Shaping a nanobody against an archaeal Lrp/AsnC ligand-binding domain

The starting design was a nanobody that lay across the strands and adjoining loops of its target, an archaeal Lrp/AsnC ligand binding domain-containing protein. All structures and binding effects described here were computed by a prediction model, not measured in a laboratory.

Target sequence: MVLVYLLIRAEHGKIGIVRAQLDKLHEIIEVYEVFGRYDIIAKVETDSNKEFRRFIRNKIRVQEGIKSTEPIFVAEELDS

Starting design: QVQLQESGGGLVQAGGSLRLSCAASGNISSLNVVGWYRQAPGKERELVASISRRGGTFYADSVKGRFTISRDNAKNTVYLQMNSLKPEDTAVYYCAALEIVFGSSPGSRPEVNLYWGQGTQVTVSS

The predicted pose of the binder on its target:
Amino acid sequence: MVLVYLLIRAEHGKIGIVRAQLDKLHEIIEVYEVFGRYDIIAKVETDSNKEFRRFIRNKIRVQEGIKSTEPIFVAEELDS
Amino acid sequence: QVQLQESGGGLVQAGGSLRLSCAASGNISSLNVVGWYRQAPGKERELVASISRRGGTFYADSVKGRFTISRDNAKNTVYLQMNSLKPEDTAVYYCAALEIVFGSSPGSRPEVNLYWGQGTQVTVSS
């Protein structure tokens, strides 16, 4: 299981729309609008690094209003 | 404000070992994640390993079983033990840390801080 923080910059005026679109994705377990260099931080959970790359390609890179993403992998031990 | 300083890089023959250190100027326990990235010439920067505040770890597939990340809170330092090194491991290695600071007010936006070290060169000769 892979737990990743995505740091997201949104296009001008699109932060709220992007946050709302991301909140609908089941792989995104937390999403916040943030202060600083980035607009949104998303916590993403997938079964593997391979599934994470697929998620980025198929569900994130196709979103309107996302200017850039910078994934930062975070490994947390999740009790199941 | 956190500053990160890497050390322990150098030249080593294939099959050898190195231990990288990332010393933090601030309280390392406040950082949500600390990790090591690497960038080889002509390649994109990639995450190698990370360790969370709770002690959970992540390793890239290319380094699993060879590299071990650890944290010493008393020394404010994160380590990357690199064993069985290959020429493909040659890169500049960067320490990075993510800090998420939640306000006390309900509904306030968190602050996100991303800190980077300056990098340390690792060269593995065949």

Numbering runs sequentially along each chain, not by an antibody scheme. The binder's third complementarity-determining region (CDR3) set Leu98, Ile100 and Val112 against a hydrophobic patch formed by target Tyr5, Leu7, Val34 and Ile41. Binder Pro110 and Val112 made backbone-to-backbone hydrogen bonds with target Phe35. Nearby, binder Leu47 and Phe58 rested on target Phe73, whose backbone hydrogen-bonded to binder Ser50. Each variant was built on the incumbent, the best design up to that point.

1. Once valine 33 to asparagine and valine 112 to glycine were in the sequence, predicted affinity was far lower. In CDR1, Asn33 traded target Val74 for Ile72 and a hydrogen bond to the Phe73 backbone. In CDR3, Gly112 kept the backbone bond to target Phe35 but had no side chain to cover Val34 and Ile41. Lost hydrophobic packing was a plausible cause.

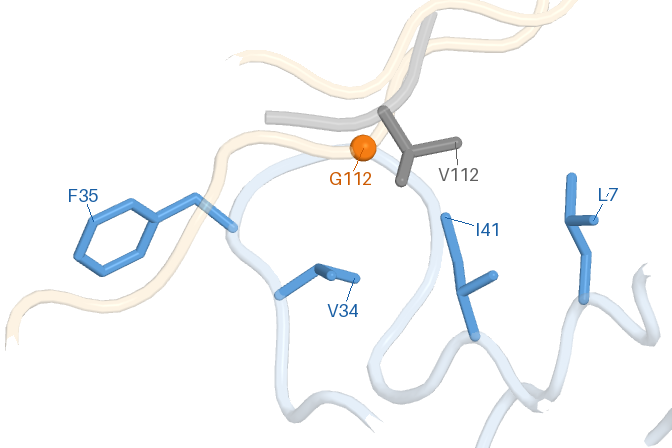
Valine 112 to glycine beside target Val34, Phe35 and Ile41, with the old side chain in gray, the new residue in orange and target residues in blue. The close-ups each come from a single predicted structure, whose polar contacts are dashed; only those that persist from model to model count as bonds in the text.

2. When valine 33 to glutamate and serine 52 to threonine were introduced, the modelled complex was far weaker. Binder Val33 had rested on target Val74, while Ser52 in CDR2 only grazed target Val74 and Ala75. The variant could not be placed reliably, perhaps because a charge suited that nonpolar contact poorly.

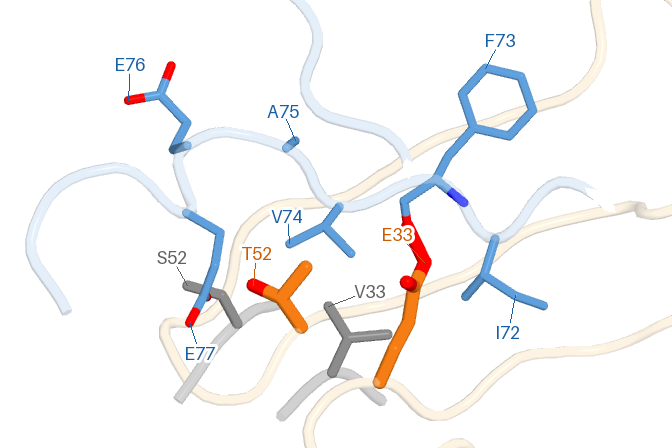
Valine 33 to glutamate and serine 52 to threonine along target Ile72 to Glu77.

3. With serine 50 to arginine and leucine 114 to glutamate, the design ranked far below the incumbent in predicted binding. No dependable pose emerged. Arginine may have been too long where CDR2's Ser50 had bonded to the target Phe73 backbone, or glutamate too polar where CDR3's Leu114 had covered target Tyr38.

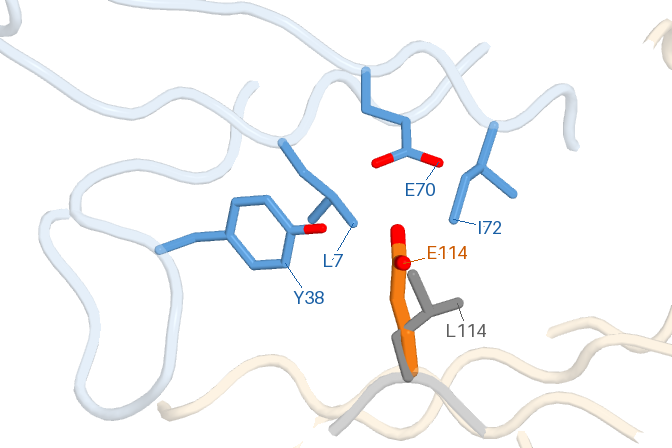
Leucine 114 to glutamate, overlaid on the earlier design's pose, near target Leu7, Tyr38, Glu70 and Ile72.

4. Once glycine 56 to isoleucine and leucine 98 to methionine were in place, computed affinity fell sharply. Gly56 in CDR2 had only brushed target Ala75, whereas binder Leu98 had nestled among target Tyr5, Leu7 and Ile41. The new pose was too uncertain to show whether added bulk in CDR2 or altered packing in CDR3 was responsible.

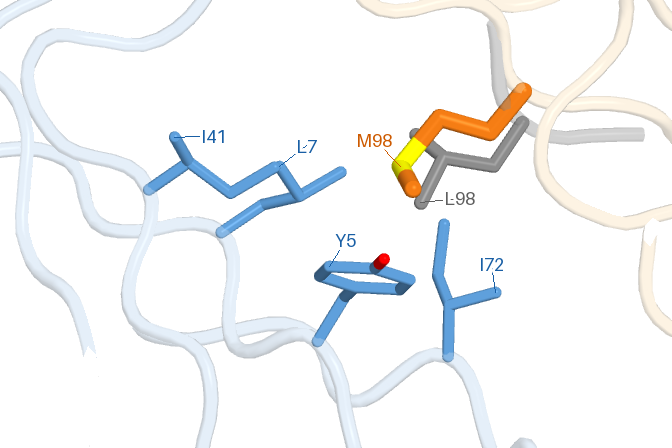
Leucine 98 to methionine among target Tyr5, Leu7, Ile41 and Ile72.

5. When arginine 54 to asparagine and arginine 109 to isoleucine were introduced, the complex was predicted to be weaker. In CDR2, Asn54 lost a faint contact with target Glu76 and Glu77. In CDR3, Ile109 kept target Phe35 but exchanged Glu33 for Val34. Removing positive charges near these glutamates may have outweighed a new backbone bond between binder Thr57 and target Glu76.

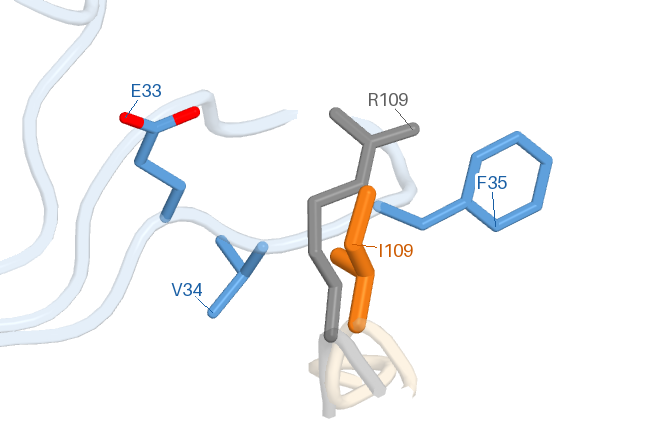
Arginine 109 to isoleucine beside target Glu33, Val34 and Phe35.

6. With serine 52 to leucine and glycine 56 to valine, expected binding fell far below the incumbent's. Binder Leu52 now pressed against target Ala75, which serine had only grazed, and binder Val56 lightly touched target Ala75 and Glu76. These contacts did not explain the drop, though valine may have resisted a backbone shape that glycine allowed.

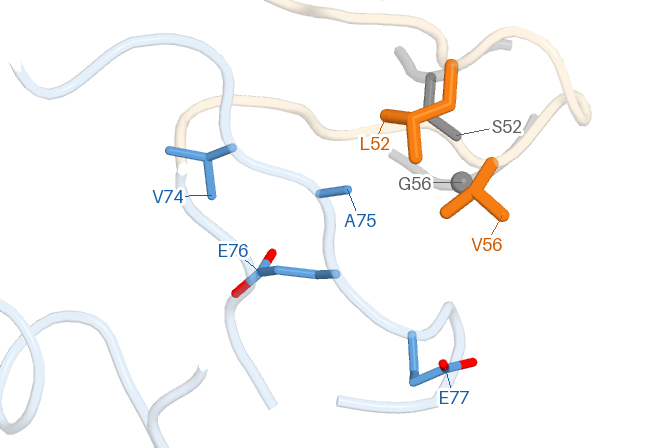
Serine 52 to leucine and glycine 56 to valine along target Val74 to Glu77.

7. Once serine 50 to histidine and threonine 57 to isoleucine were in CDR2, predicted affinity was much lower. Binder His50 kept the bond to the target Phe73 backbone and reached Ile72, while binder position 57 still just brushed target Ala75. CDR2 gained polar contacts with target Glu76 and Asp79, but binder Ile100 left target Tyr5. Added contacts alone were therefore a poor guide.

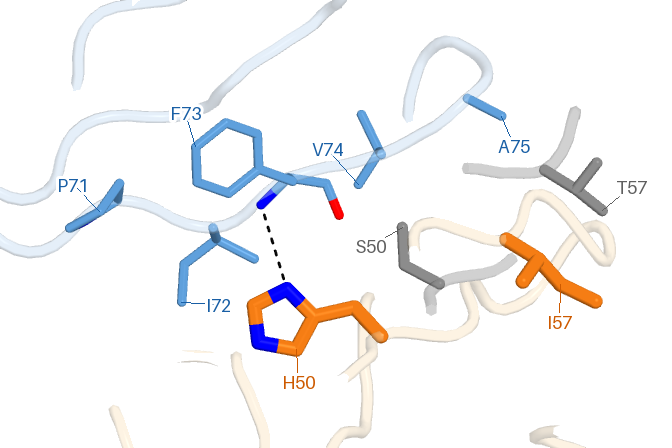
Serine 50 to histidine and threonine 57 to isoleucine along target Pro71 to Ala75.

8. When glycine 56 to leucine and isoleucine 100 to threonine were introduced, the modelled complex was much weaker. Binder Leu56 gained packing against target Glu76. In CDR3, the smaller, more polar Thr100 lost target Tyr5 and scarcely reached Ile41, which may have left the hydrophobic patch poorly covered.

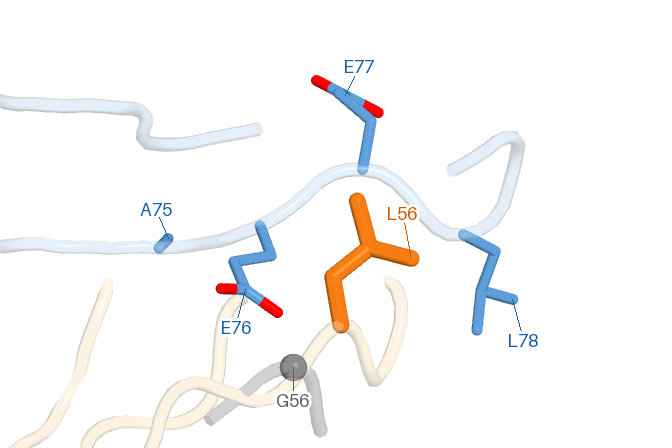
Glycine 56 to leucine near target Ala75 to Leu78.

9. With leucine 31 to phenylalanine and glutamate 111 to valine, the design ranked above the incumbent in predicted binding, and both changes were kept. Position 31 in CDR1 made no lasting contact before or after. Position 111 in CDR3 stayed on target Phe35, whose ring plausibly suited valine better than a carboxylate. Binder Asn32 also gained packing with target Tyr5, and binder Ser52 with target Glu76. Neither change could be credited alone.

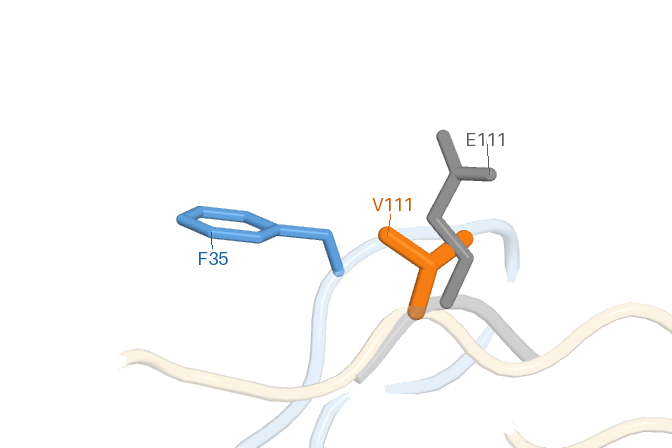
Glutamate 111 to valine beside target Phe35.

10. Once glycine 35 to arginine and valine 111 to aspartate were in the sequence, computed affinity was lower. In CDR1, Arg35 reached target Ile72, where glycine had only skimmed Phe73. Binder Asp111 stayed on target Phe35, possibly paying for a charge beside the ring. The recently gained packing of binder Asn32 and Ser52 vanished, as did a salt bridge from binder Arg54 to target Glu76, although binder Lys64 formed one there.

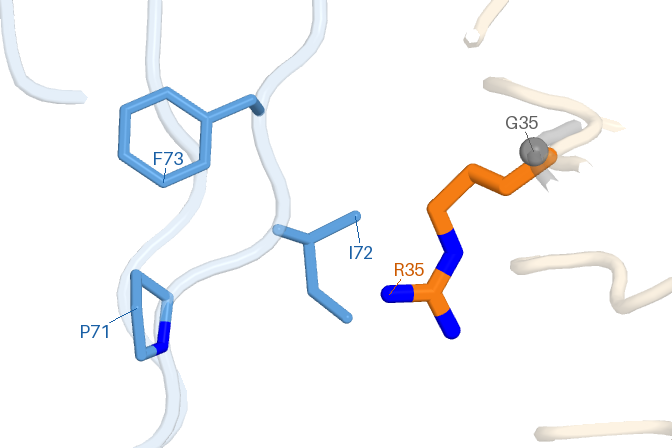
Glycine 35 to arginine near target Pro71, Ile72 and Phe73.

11. When serine 52 to methionine and threonine 57 to lysine were introduced, the predicted complex was weaker. Binder Met52 met target Leu3, giving up serine's hydrogen bond and packing with Glu76. The backbone bond from binder position 57 moved from target Glu77 to Glu76. The missing hydroxyl at 52 may have mattered, but binder Arg54 also lost its salt bridge, and binder Leu114 left target Tyr38.

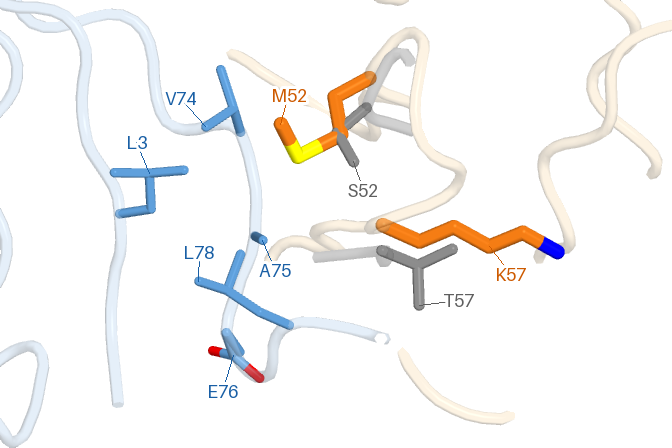
Serine 52 to methionine and threonine 57 to lysine near target Leu3, Glu76 and Leu78.

12. With leucine 98 to tyrosine and arginine 109 to serine, expected binding ranked far below the incumbent's. Binder Leu98 had lain against target Tyr5, Leu7 and Phe73, while binder Arg109 had stretched along target Glu33 to Phe35, forming a salt bridge with Glu33. The variant had no trustworthy pose, so crowding by tyrosine and loss of that bridge remained only possible causes.

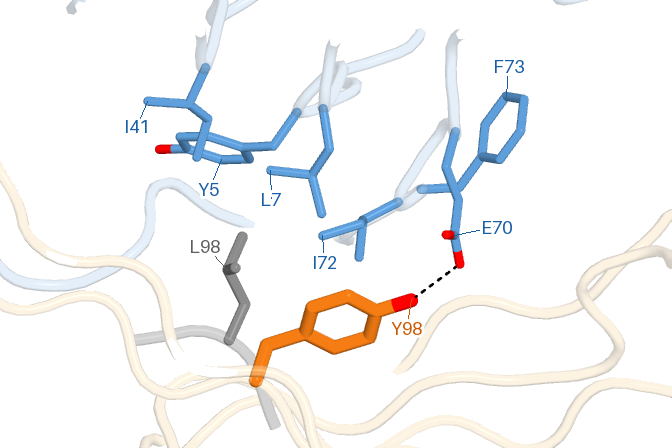
Leucine 98 to tyrosine among target Tyr5, Leu7, Ile41 and Phe73.

13. Once phenylalanine 58 to lysine and asparagine 113 to aspartate were in place, predicted affinity was higher, and this variant became the incumbent. In CDR2, Lys58 lay against target Val74 and Ala75, where phenylalanine had covered Val74, Glu76 and Glu77. Position 113 in CDR3 had no stable contact either way. The pose shifted, bringing binder Asn32 and Val33 onto target Leu78 and letting Asn32 hydrogen-bond to the target Asp79 backbone. This new hold may have outweighed lost packing on target Tyr5 and the loss of binder Arg54's salt bridge.

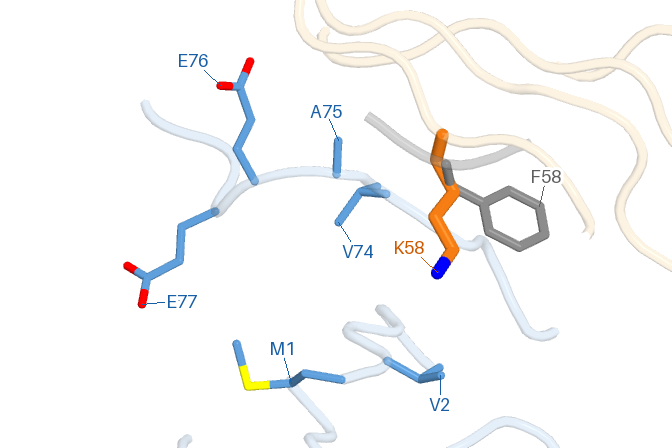
Phenylalanine 58 to lysine near target Met1 and Val74 to Glu77.

14. When valine 33 to isoleucine and lysine 58 to tyrosine were introduced, the modelled complex was far weaker. Both residues kept target Val74, but binder Ile33 exchanged target Leu78 for Tyr5 and Phe73, and binder Tyr58 lost target Ala75. Binder Tyr37 lost a hydrogen bond to the target Phe73 backbone, and binder Ser52 and Leu114 lost packing, suggesting that the larger side chains disturbed the fit.

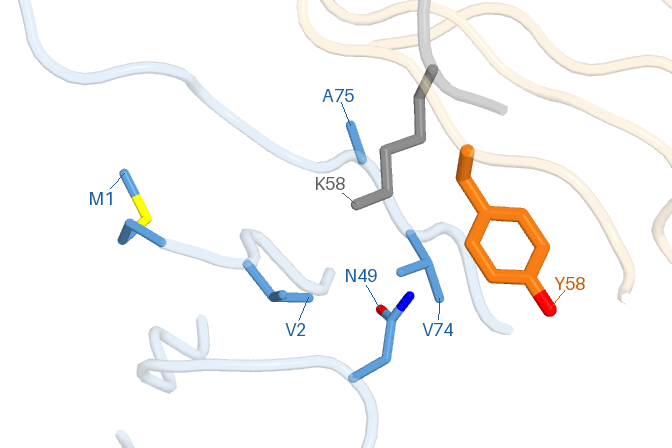
Lysine 58 to tyrosine near target Met1, Val74 and Ala75.

15. With glycine 56 to serine and glutamate 99 to arginine, the design ranked alongside the incumbent in predicted binding and did not replace it. Binder Ser56 hydrogen-bonded to and leaned on target Glu76, which glycine had only grazed. Binder Ser52 lost its own packing there, so the effects may have cancelled. Position 99 in CDR3 held no steady contact in either form.

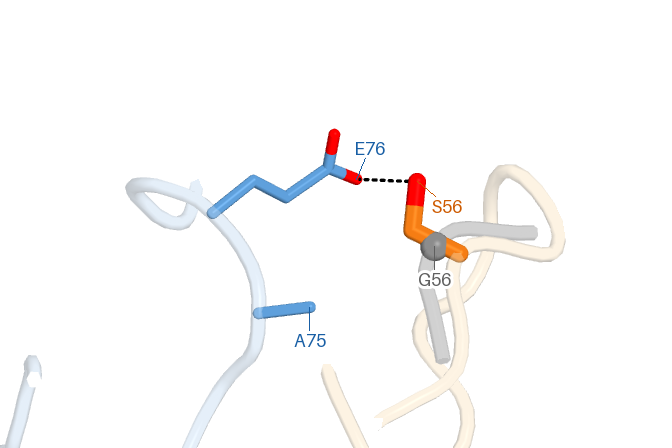
Glycine 56 to serine beside target Ala75 and Glu76.

16. Once serine 52 to threonine and glutamate 99 to arginine were in the sequence, computed affinity was higher, and both were kept. Binder Thr52 preserved serine's hydrogen bond and packing with target Glu76 and added Leu78, plausibly through its extra methyl group. Binder Arg99 again made no lasting contact, though an indirect contribution was possible. Thr52 had also appeared in the poorly ranked second variant, but with a different partner change and before the pose shifted.

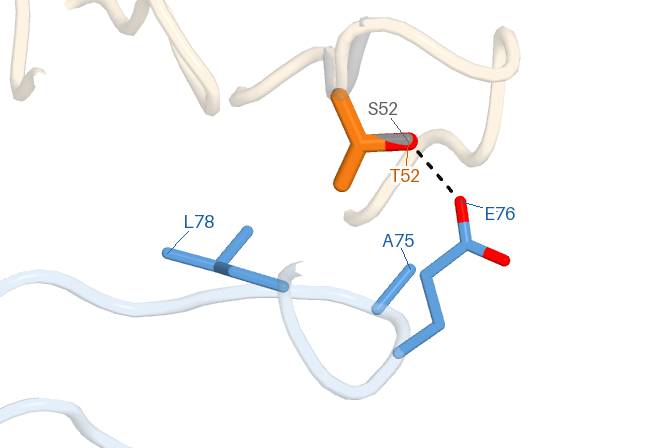
Serine 52 to threonine beside target Ala75, Glu76 and Leu78.

That last variant was the best overall, with a confidently modelled interface and predicted binding far better than the start. It carried the new residues Phe31, Thr52, Lys58, Arg99, Val111 and Asp113.

Final design: QVQLQESGGGLVQAGGSLRLSCAASGNISSFNVVGWYRQAPGKERELVASITRRGGTKYADSVKGRFTISRDNAKNTVYLQMNSLKPEDTAVYYCAALRIVFGSSPGSRPVVDLYWGQGTQVTVSS

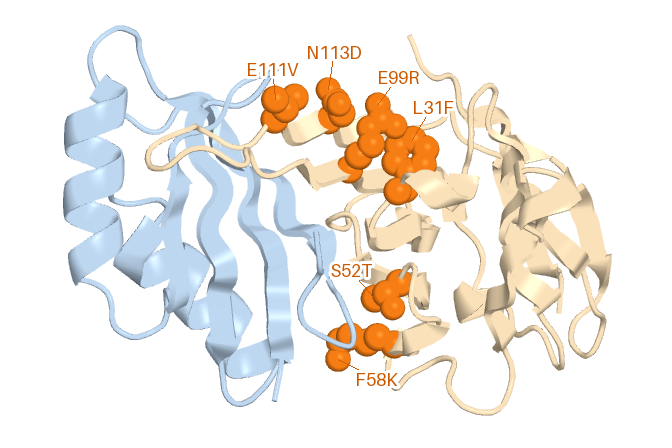
The final complex, with the target in pale blue, the binder in pale orange and side chains that differ from the start as orange spheres.

The predictions favored a binder with a largely nonpolar CDR3 face. Its Leu98, Ile100, Val112 and Leu114 covered target Tyr5, Leu7, Tyr38, Ile41 and Ile72. Binder Pro110 and Val112 paired with the backbone of target Phe35, binder Val111 rested on that residue, and binder Arg109 supplied a positive charge for target Glu33.

Along the target's C-terminal stretch, the predictions favored compact side chains and polar partners. Binder Tyr37 and Ser50 bonded to the target Phe73 backbone, and binder Asn32, Val33 and Thr52 gathered on target Leu78. Binder Lys58 lay along target Phe73 to Ala75, while binder Thr52, Arg53 and Arg54 met the acidic target residues Glu76 and Asp79.

Because changes came in pairs, the cautions are inferences. The predictions argued against shrinking binder positions 100 and 112, placing acids at 33, 111 or 114, removing the arginines at 54 and 109, replacing Leu98, and putting bulky side chains at 50, 52 or 56.